Biochemist: The target is the archaeal DNA-directed RNA polymerase subunit Rpo11.

Target sequence: MHINVIEDETKSFIAEFEDTDRSVVELIREKLADNKDVEFSSIERDHPEAKSMRLVVKSSKNAKSIVLKAIDDLQDEIKEISSQIPKK

Starting nanobody, numbered sequentially along the chain: EVQLVESGGGVVQPGGSLRLSCAASGSTSSLSVRAWYRQAPGKQRELVALILPTGSTQSADSVKGRFTISRVNAKDTVYLQMNSLRPEDTALYYCYMLRFGSRSSEKYWGQGTLVTVSS

Structure prediction before any mutation:
Amino acid sequence: MHINVIEDETKSFIAEFEDTDRSVVELIREKLADNKDVEFSSIERDHPEAKSMRLVVKSSKNAKSIVLKAIDDLQDEIKEISSQIPKK
Amino acid sequence: EVQLVESGGGVVQPGGSLRLSCAASGSTSSLSVRAWYRQAPGKQRELVALILPTGSTQSADSVKGRFTISRVNAKDTVYLQMNSLRPEDTALYYCYMLRFGSRSSEKYWGQGTLVTVSS
Repeated sequence: MHINVIEDETKSFIAEFEDTDRSVVELIREKLADNKDVEFSSIERDHPEAKSMRLVVKSSKNAKSIVLKAIDDLQDEIKEISSQIPKK
Repeated sequence: EVQLVESGGGVVQPGGSLRLSCAASGSTSSLSVRAWYRQAPGKQRELVALILPTGSTQSADSVKGRFTISRVNAKDTVYLQMNSLRPEDTALYYCYMLRFGSRSSEKYWGQGTLVTVSS
């Protein structure tokens, strides 16, 4: 996953994801979709086959912090189930 | 809501193969972790294999090389191909879905399908 920050304003955050599975970016957006401090979130591409995706976030609070927390929460949930795998 | 229905369990000889299926219905999502758990008589339920939304898989060491999890999102179905079956694989196999949500993630379980490996 490679993230290129396009815009980092207090209430506006735009990041471009390169070499990233679409499901990862969609999961981040799903975490944002029902957050009351997020006024707008979307995934944009220049065209349907573009290799990069742009996450656009507008919020009533610090947008970068909200996005970073969503990413951390996703990582924690996946780590929790993966830790259940029996090893021997 | 989501309902999970397993199928494909049965009785097989050691060294045999079975393919389990788990169909999801209702408000499903390809943005989910799908998994198989099993519970042998008198033992705690254990995670056997999982598949992430990315398609990446993980499996228990005891089944590695023998069991393969896969998913077909167009059918909302996950499979467990079980090869080289052993008596210790005898268990009730449950499919599981972790559906991610913005406030909390939702967990769904099937009712289970029985696999018996014996002569």

Structural biologist: The structures here are computed rather than measured, so every effect on binding is a prediction.

Biochemist: How do you rate the nanobody mutations Thr54→Asn and Phe100→His: helpful, harmful or neutral?

Structural biologist: Very harmful in the prediction. At the start, Thr54 in CDR2 rests against the target's Asp21, and Phe100 in CDR3 against its Leu27, Leu74 and Glu77. The variant has no reliable docked arrangement. Polar histidine may suit those leucines poorly, but the mutations' effects cannot be separated.

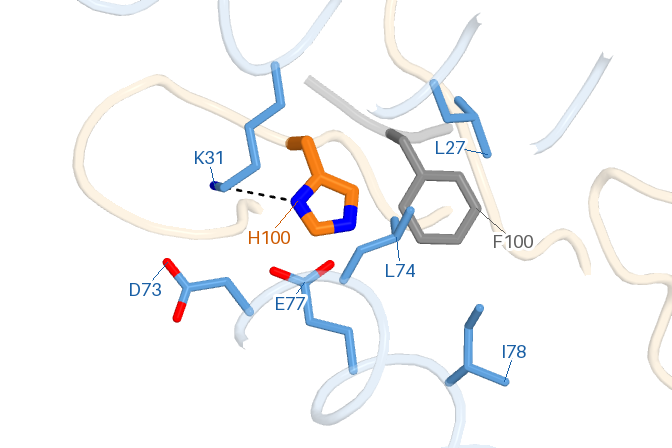
Phe100→His near target Leu27, Leu74 and Glu77, with the old side chain gray, the new one orange and target residues blue. In every panel, a dashed line is a polar contact in that particular model; the discussion ignores those that don't recur across predictions.

Biochemist: Does Phe100→Tyr alone impair predicted binding?

Structural biologist: Yes, severely, and again no convincing complex emerges. Tyrosine adds only a hydroxyl, so I infer that the surface around the target's Leu27 and Leu74 has little room or no partner for a polar group.

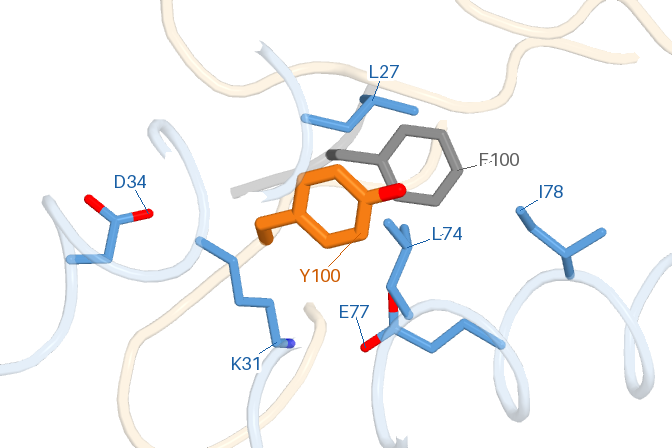
Phe100→Tyr near target Leu27, Leu74 and Glu77.

Biochemist: Should Leu31→Arg, Leu50→Arg and Ser59→Leu together count as a predicted gain?

Structural biologist: No, as a large loss. Leu31 in CDR1 lies against the target's Ser23, Glu26 and Leu27. In CDR2, Leu50 covers the target's Ile81 and Ile85, while Ser59 only grazes that Ile85. The variant's placement is uncertain, but putting charges against hydrophobic side chains is a plausible cost.

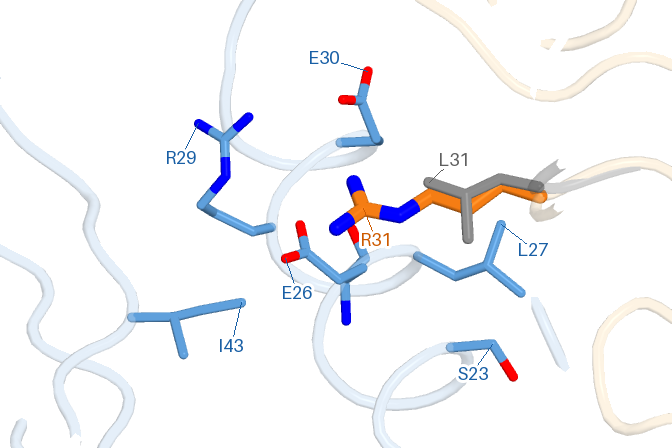
Leu31→Arg laid onto the earlier design's pose, near target Ser23, Glu26 and Leu27.

Biochemist: How does a variant with Leu31→His, Val33→Thr and Ser102→Gln fare against the running best?

Structural biologist: It is predicted to fare far worse, with no trustworthy pose. Besides replacing Leu31, it changes Val33 in CDR1, which skims the target's Ile81, and Ser102 in CDR3, which meets its Asp34. Making CDR1 more polar may hurt, though no single mutation can be blamed.

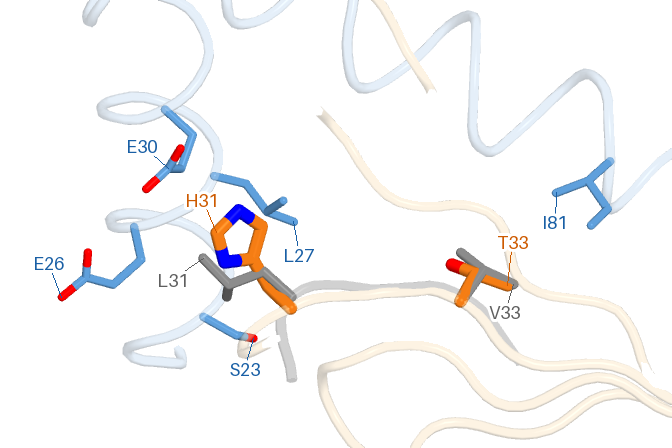
Leu31→His and Val33→Thr laid onto the earlier design's pose, near target Glu26, Leu27 and Ile81.

Biochemist: How would you rate Ser102→Tyr?

Structural biologist: Neutral in the model, so the starting design stays. Where serine meets just the target's Asp34, tyrosine also reaches Lys31 and Asn35, hydrogen-bonding to the latter. Meanwhile the binder's Lys64 comes near the target's Lys87, and their like charges might offset any benefit.

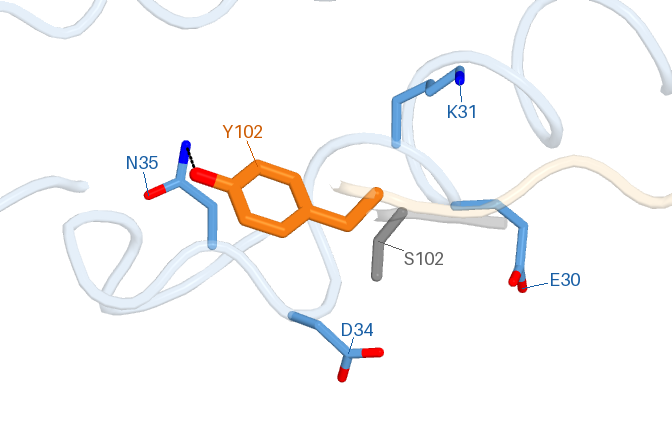
Ser102→Tyr near target Lys31, Asp34 and Asn35.

Biochemist: Is binding expected to suffer when Ser102→Tyr comes with Thr54→Tyr and Gln58→Asp?

Structural biologist: No, predicted binding improves, and all three enter the running best. Position 54 leaves the target's Asp21 to lie along its Arg22, Ser23 and Glu26, with a backbone hydrogen bond to Ser23. Position 58 in CDR2 trades a hydrogen bond to the target's Ser82 for a salt bridge with its Lys87, still touching Ile85. Tyr102 hydrogen-bonds to the target's Asp34 and Asn35. Since it is neutral alone, the CDR2 mutations probably matter, in unknown shares.

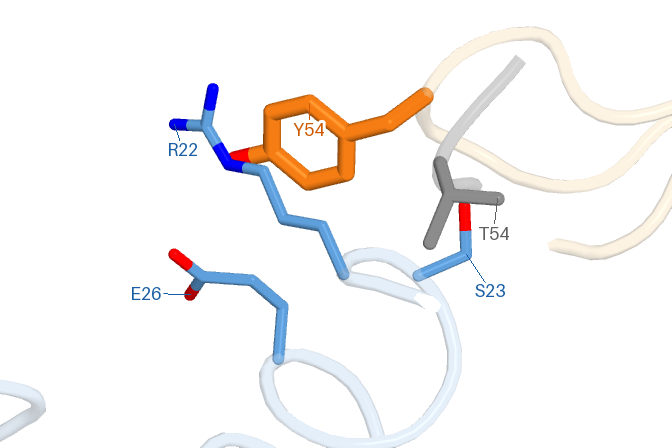
Thr54→Tyr near target Arg22, Ser23 and Glu26, with the old binder laid onto the new pose.

Biochemist: Is Tyr96→Arg with Phe100→Thr a predicted gain-of-binding variant?

Structural biologist: No, it loses heavily in the prediction. Tyr96 in CDR3 sits against the target's Ile81, whereas arginine finds no lasting partner. Thr100 keeps the target's Leu27 but loses Leu74 and Glu77. Both mutations give up nonpolar surface, which the binder's Leu98, now touching that Ile81, apparently cannot replace.

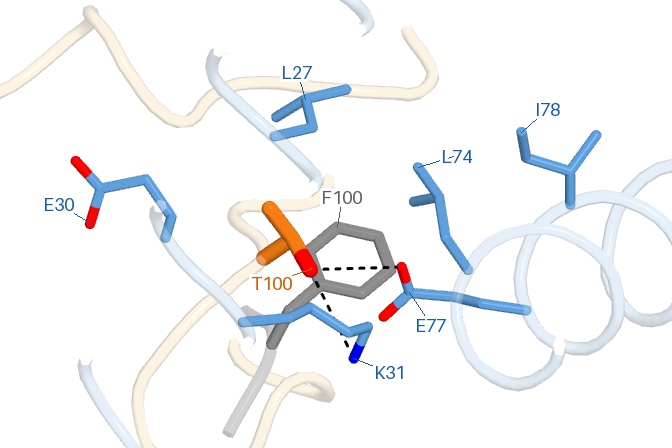
Phe100→Thr near target Leu27, Leu74 and Glu77.

Biochemist: Briefly, how do Gly55→Lys and Ser59→Ala compare with the running best?

Structural biologist: The pair is predicted to do much worse. Gly55 in CDR2 brushes the target's Ser23, and lysine makes no stable contact. Ser59 has a backbone hydrogen bond to the target's Lys87, which disappears with alanine. Alanine has the same backbone atoms, so I suspect a loop shift, perhaps from losing glycine's flexibility.

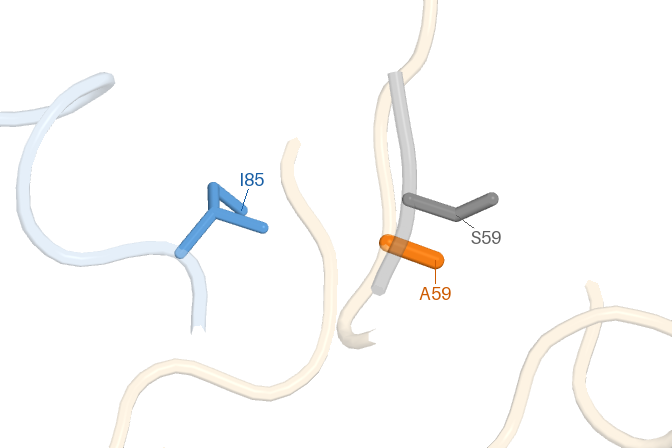
Ser59→Ala near target Ile85.

Biochemist: Do Leu31→Val and Ser56→Thr help, hurt or make no difference?

Structural biologist: They help in the model, and both are carried forward. Leu31 by now touches only the target's Glu30, while the shorter valine nestles against Glu26, Leu27 and Glu30. Thr56 in CDR2 preserves serine's hydrogen bond to the target's Asp21. The binder's Ser29 and Ser105 also gain hydrogen bonds, to target Glu30 and Glu77 respectively. This step cannot divide the credit.

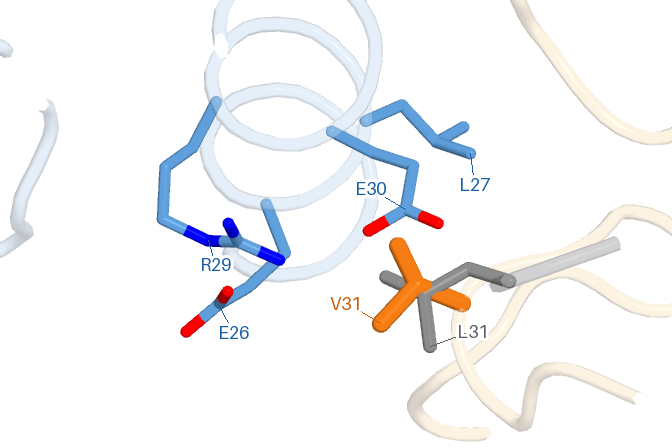
Leu31→Val near target Glu26, Leu27 and Glu30.

Biochemist: Does Tyr102→Arg weaken modeled binding?

Structural biologist: Yes, predicted binding is weaker. In the running best, tyrosine spreads across the target's Lys31, Asp34, Asn35, Ile66, Lys69 and Ala70. Arginine keeps the backbone hydrogen bond to Asp34, touches Asn35 and forms a salt bridge with the target's Asp37, but loses the rest. The binder's Ser105 also releases target Glu77. The new charge pair seemingly does not repay these losses.

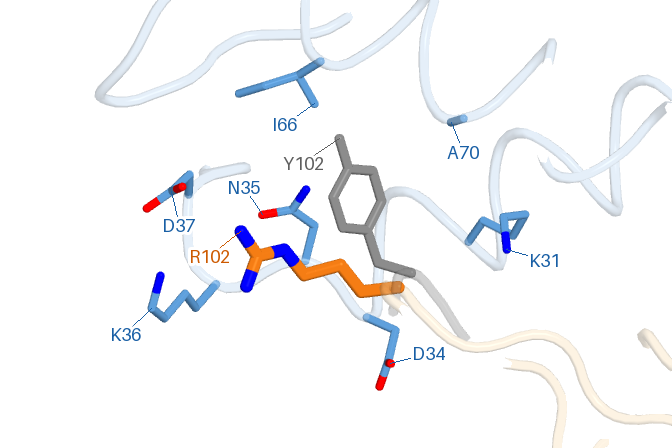
Tyr102→Arg near target Asp34, Asn35, Asp37 and Ile66.

Biochemist: Should Asp58→Gly be considered a gain in predicted binding?

Structural biologist: No, it is a steep loss. Glycine forfeits the salt bridge to the target's Lys87 and scarcely reaches its Ile85. The binder's Ser59 also loses its backbone bond to that Lys87, and framework Leu47 leaves the target's Ile81. Aspartate probably secures this whole region, although glycine may also loosen the binder's backbone.

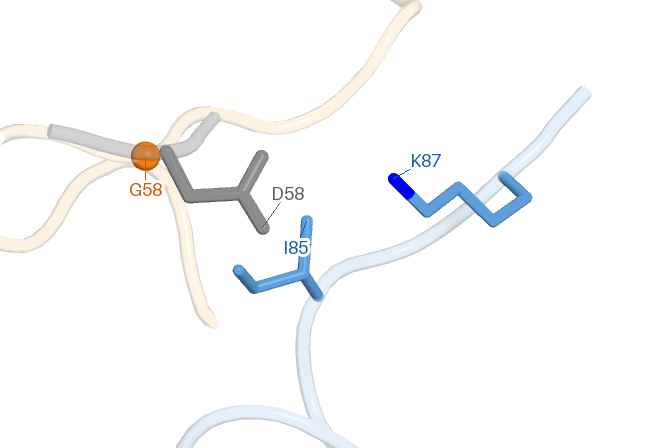
Asp58→Gly near target Ile85 and Lys87.

Biochemist: How does the variant with Ser32→Glu and Leu52→Tyr fare?

Structural biologist: Far worse than the running best, the prediction says. Ser32 in CDR1 lightly touches the target's Leu27, and glutamate finds no steady partner. Leu52 in CDR2 rests on the target's Ser23, whereas tyrosine meets its Ile78 instead. The binder's Ser29 loses its bond to target Glu30. The larger side chains may unsettle the fit, with either or both responsible.

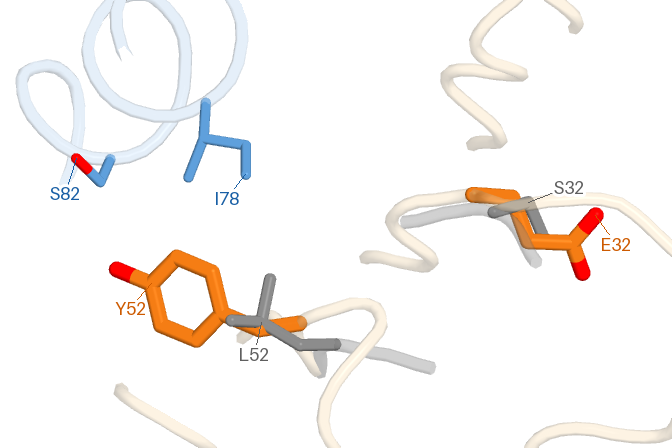
Leu52→Tyr and Ser32→Glu near target Ile78 and Ser82, with the old binder laid onto the new pose.

Biochemist: What is your rating of Val31→Leu?

Structural biologist: Predicted neutral, so valine stays. Both side chains touch the target's Glu26, Leu27 and Glu30. The binder's Ser29 and Ser105 lose their hydrogen bonds, while its Thr56 settles against target Asp21. Either aliphatic residue seems to serve, which suggests Thr56 contributes to the earlier paired gain.

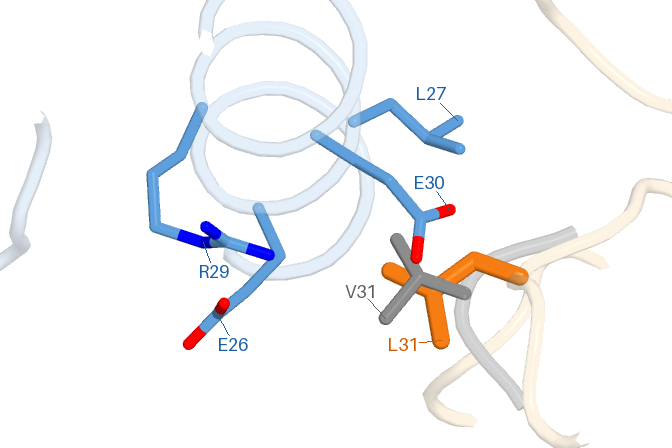
Val31→Leu near target Glu26, Leu27 and Glu30.

Biochemist: Does Phe100→Ile impair binding in the model?

Structural biologist: No, it improves predicted binding and joins the running best. Isoleucine keeps phenylalanine's contacts with the target's Leu27 and Lys31, drops Leu74 and Glu77, and adds Glu30. Elsewhere, the binder's Val33 reaches target Leu27, its Ser105 adds a backbone bond to target Glu77, and its Lys107 forms a salt bridge with target Glu80. A compact side chain that remains nonpolar may let the loops seat better.

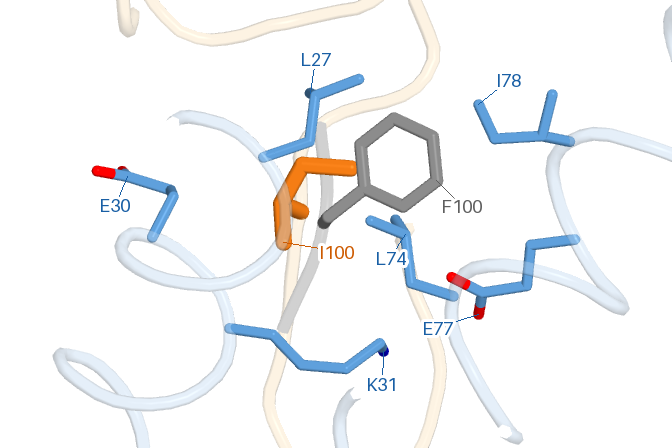
Phe100→Ile near target Leu27, Glu30, Lys31 and Leu74.

Biochemist: Would Leu50→Asn, Ser59→Asp and Tyr102→His together be expected to gain binding?

Structural biologist: No, a large loss is predicted, and no dependable pose remains. In the running best, Leu50 covers the target's Ile85, Ser59 bonds through its backbone to target Lys87, and Tyr102 engages target Asp34 and Asn35. Polar asparagine beside an isoleucine is one suspect, but the cause is unresolved.

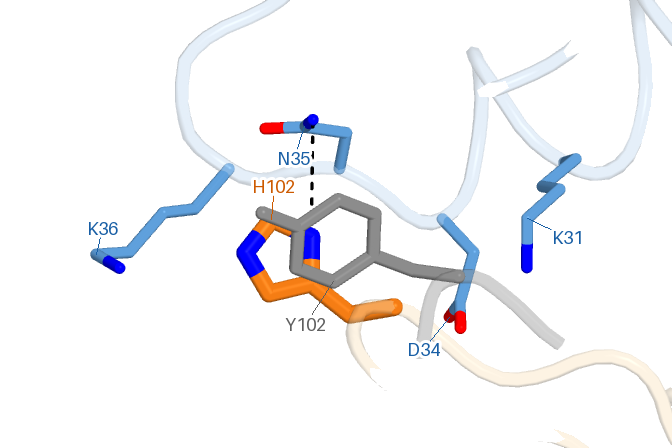
Tyr102→His near target Lys31, Asp34 and Asn35.

Biochemist: How do Leu50→Tyr and Leu98→Gly fare against the running best?

Structural biologist: Much worse, by prediction. Tyr50 extends leucine's contact with the target's Ile85 to Ile81 and Ser82. Position 98 in CDR3 hardly touches target Glu77, before or after. However, the binder's Val31 loses the target's Glu26, Leu27 and Glu30, as CDR1 neighbors Ser32 and Val33 pick up target Glu77. The bulky ring or the more flexible CDR3 may displace CDR1.

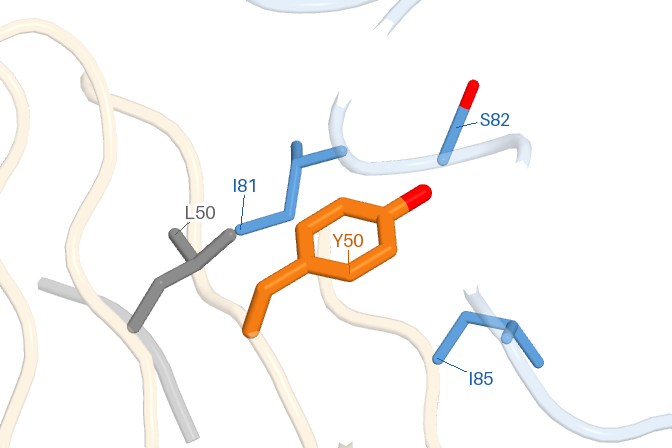
Leu50→Tyr near target Ile81, Ser82 and Ile85.

Biochemist: Which design is best overall?

Structural biologist: The one carrying Leu31→Val, Thr54→Tyr, Ser56→Thr, Gln58→Asp, Phe100→Ile and Ser102→Tyr. It is predicted to bind far better than the start, with a confidently modeled interface.

Its sequence is: EVQLVESGGGVVQPGGSLRLSCAASGSTSSVSVRAWYRQAPGKQRELVALILPYGTTDSADSVKGRFTISRVNAKDTVYLQMNSLRPEDTALYYCYMLRIGYRSSEKYWGQGTLVTVSS

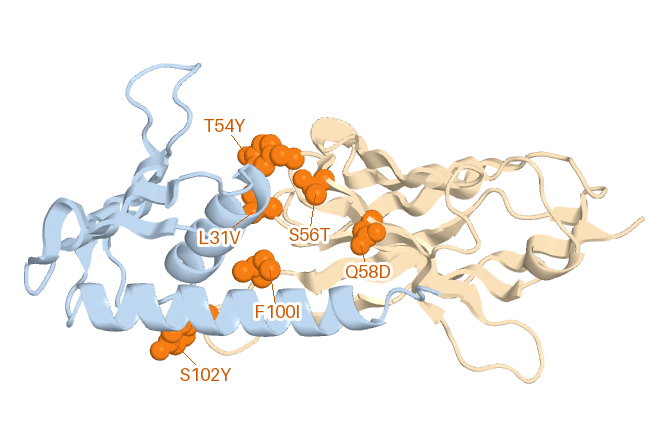
The whole final complex, with the target pale blue, the binder pale orange and side chains that differ from the start as orange spheres.

Biochemist: What does this target want from a binder?

Structural biologist: The predictions favor nonpolar cover for two helical patches. Around the target's Leu27, that means valine or leucine at binder position 31 and isoleucine at 100, supported by Val33 and Pro53. Over the target's Ile81 and Ile85, it means the binder's Leu47, Leu50 and Tyr96.

Around these patches, they favor matched polar partners. The binder's Asp58 pairs with target Lys87, Thr56 with target Asp21, and Lys107 with target Glu80, while binder Ser59 and Asp61 hold the target's tail through backbone hydrogen bonds. The binder's Tyr54 lies along target Arg22, Ser23 and Glu26, and its Tyr102 beside target Asp34 and Asn35, though that ring is neutral when introduced alone.

The clearest things to avoid in the binder are tyrosine at 100, glycine at 58 and arginine at 102. Combined mutations also caution against polar or charged groups facing the hydrophobic patches, and against extra bulk at binder positions 50, 52 and 55. In these models, a side chain that touches more of the target is no bargain if its neighbors lose their hold.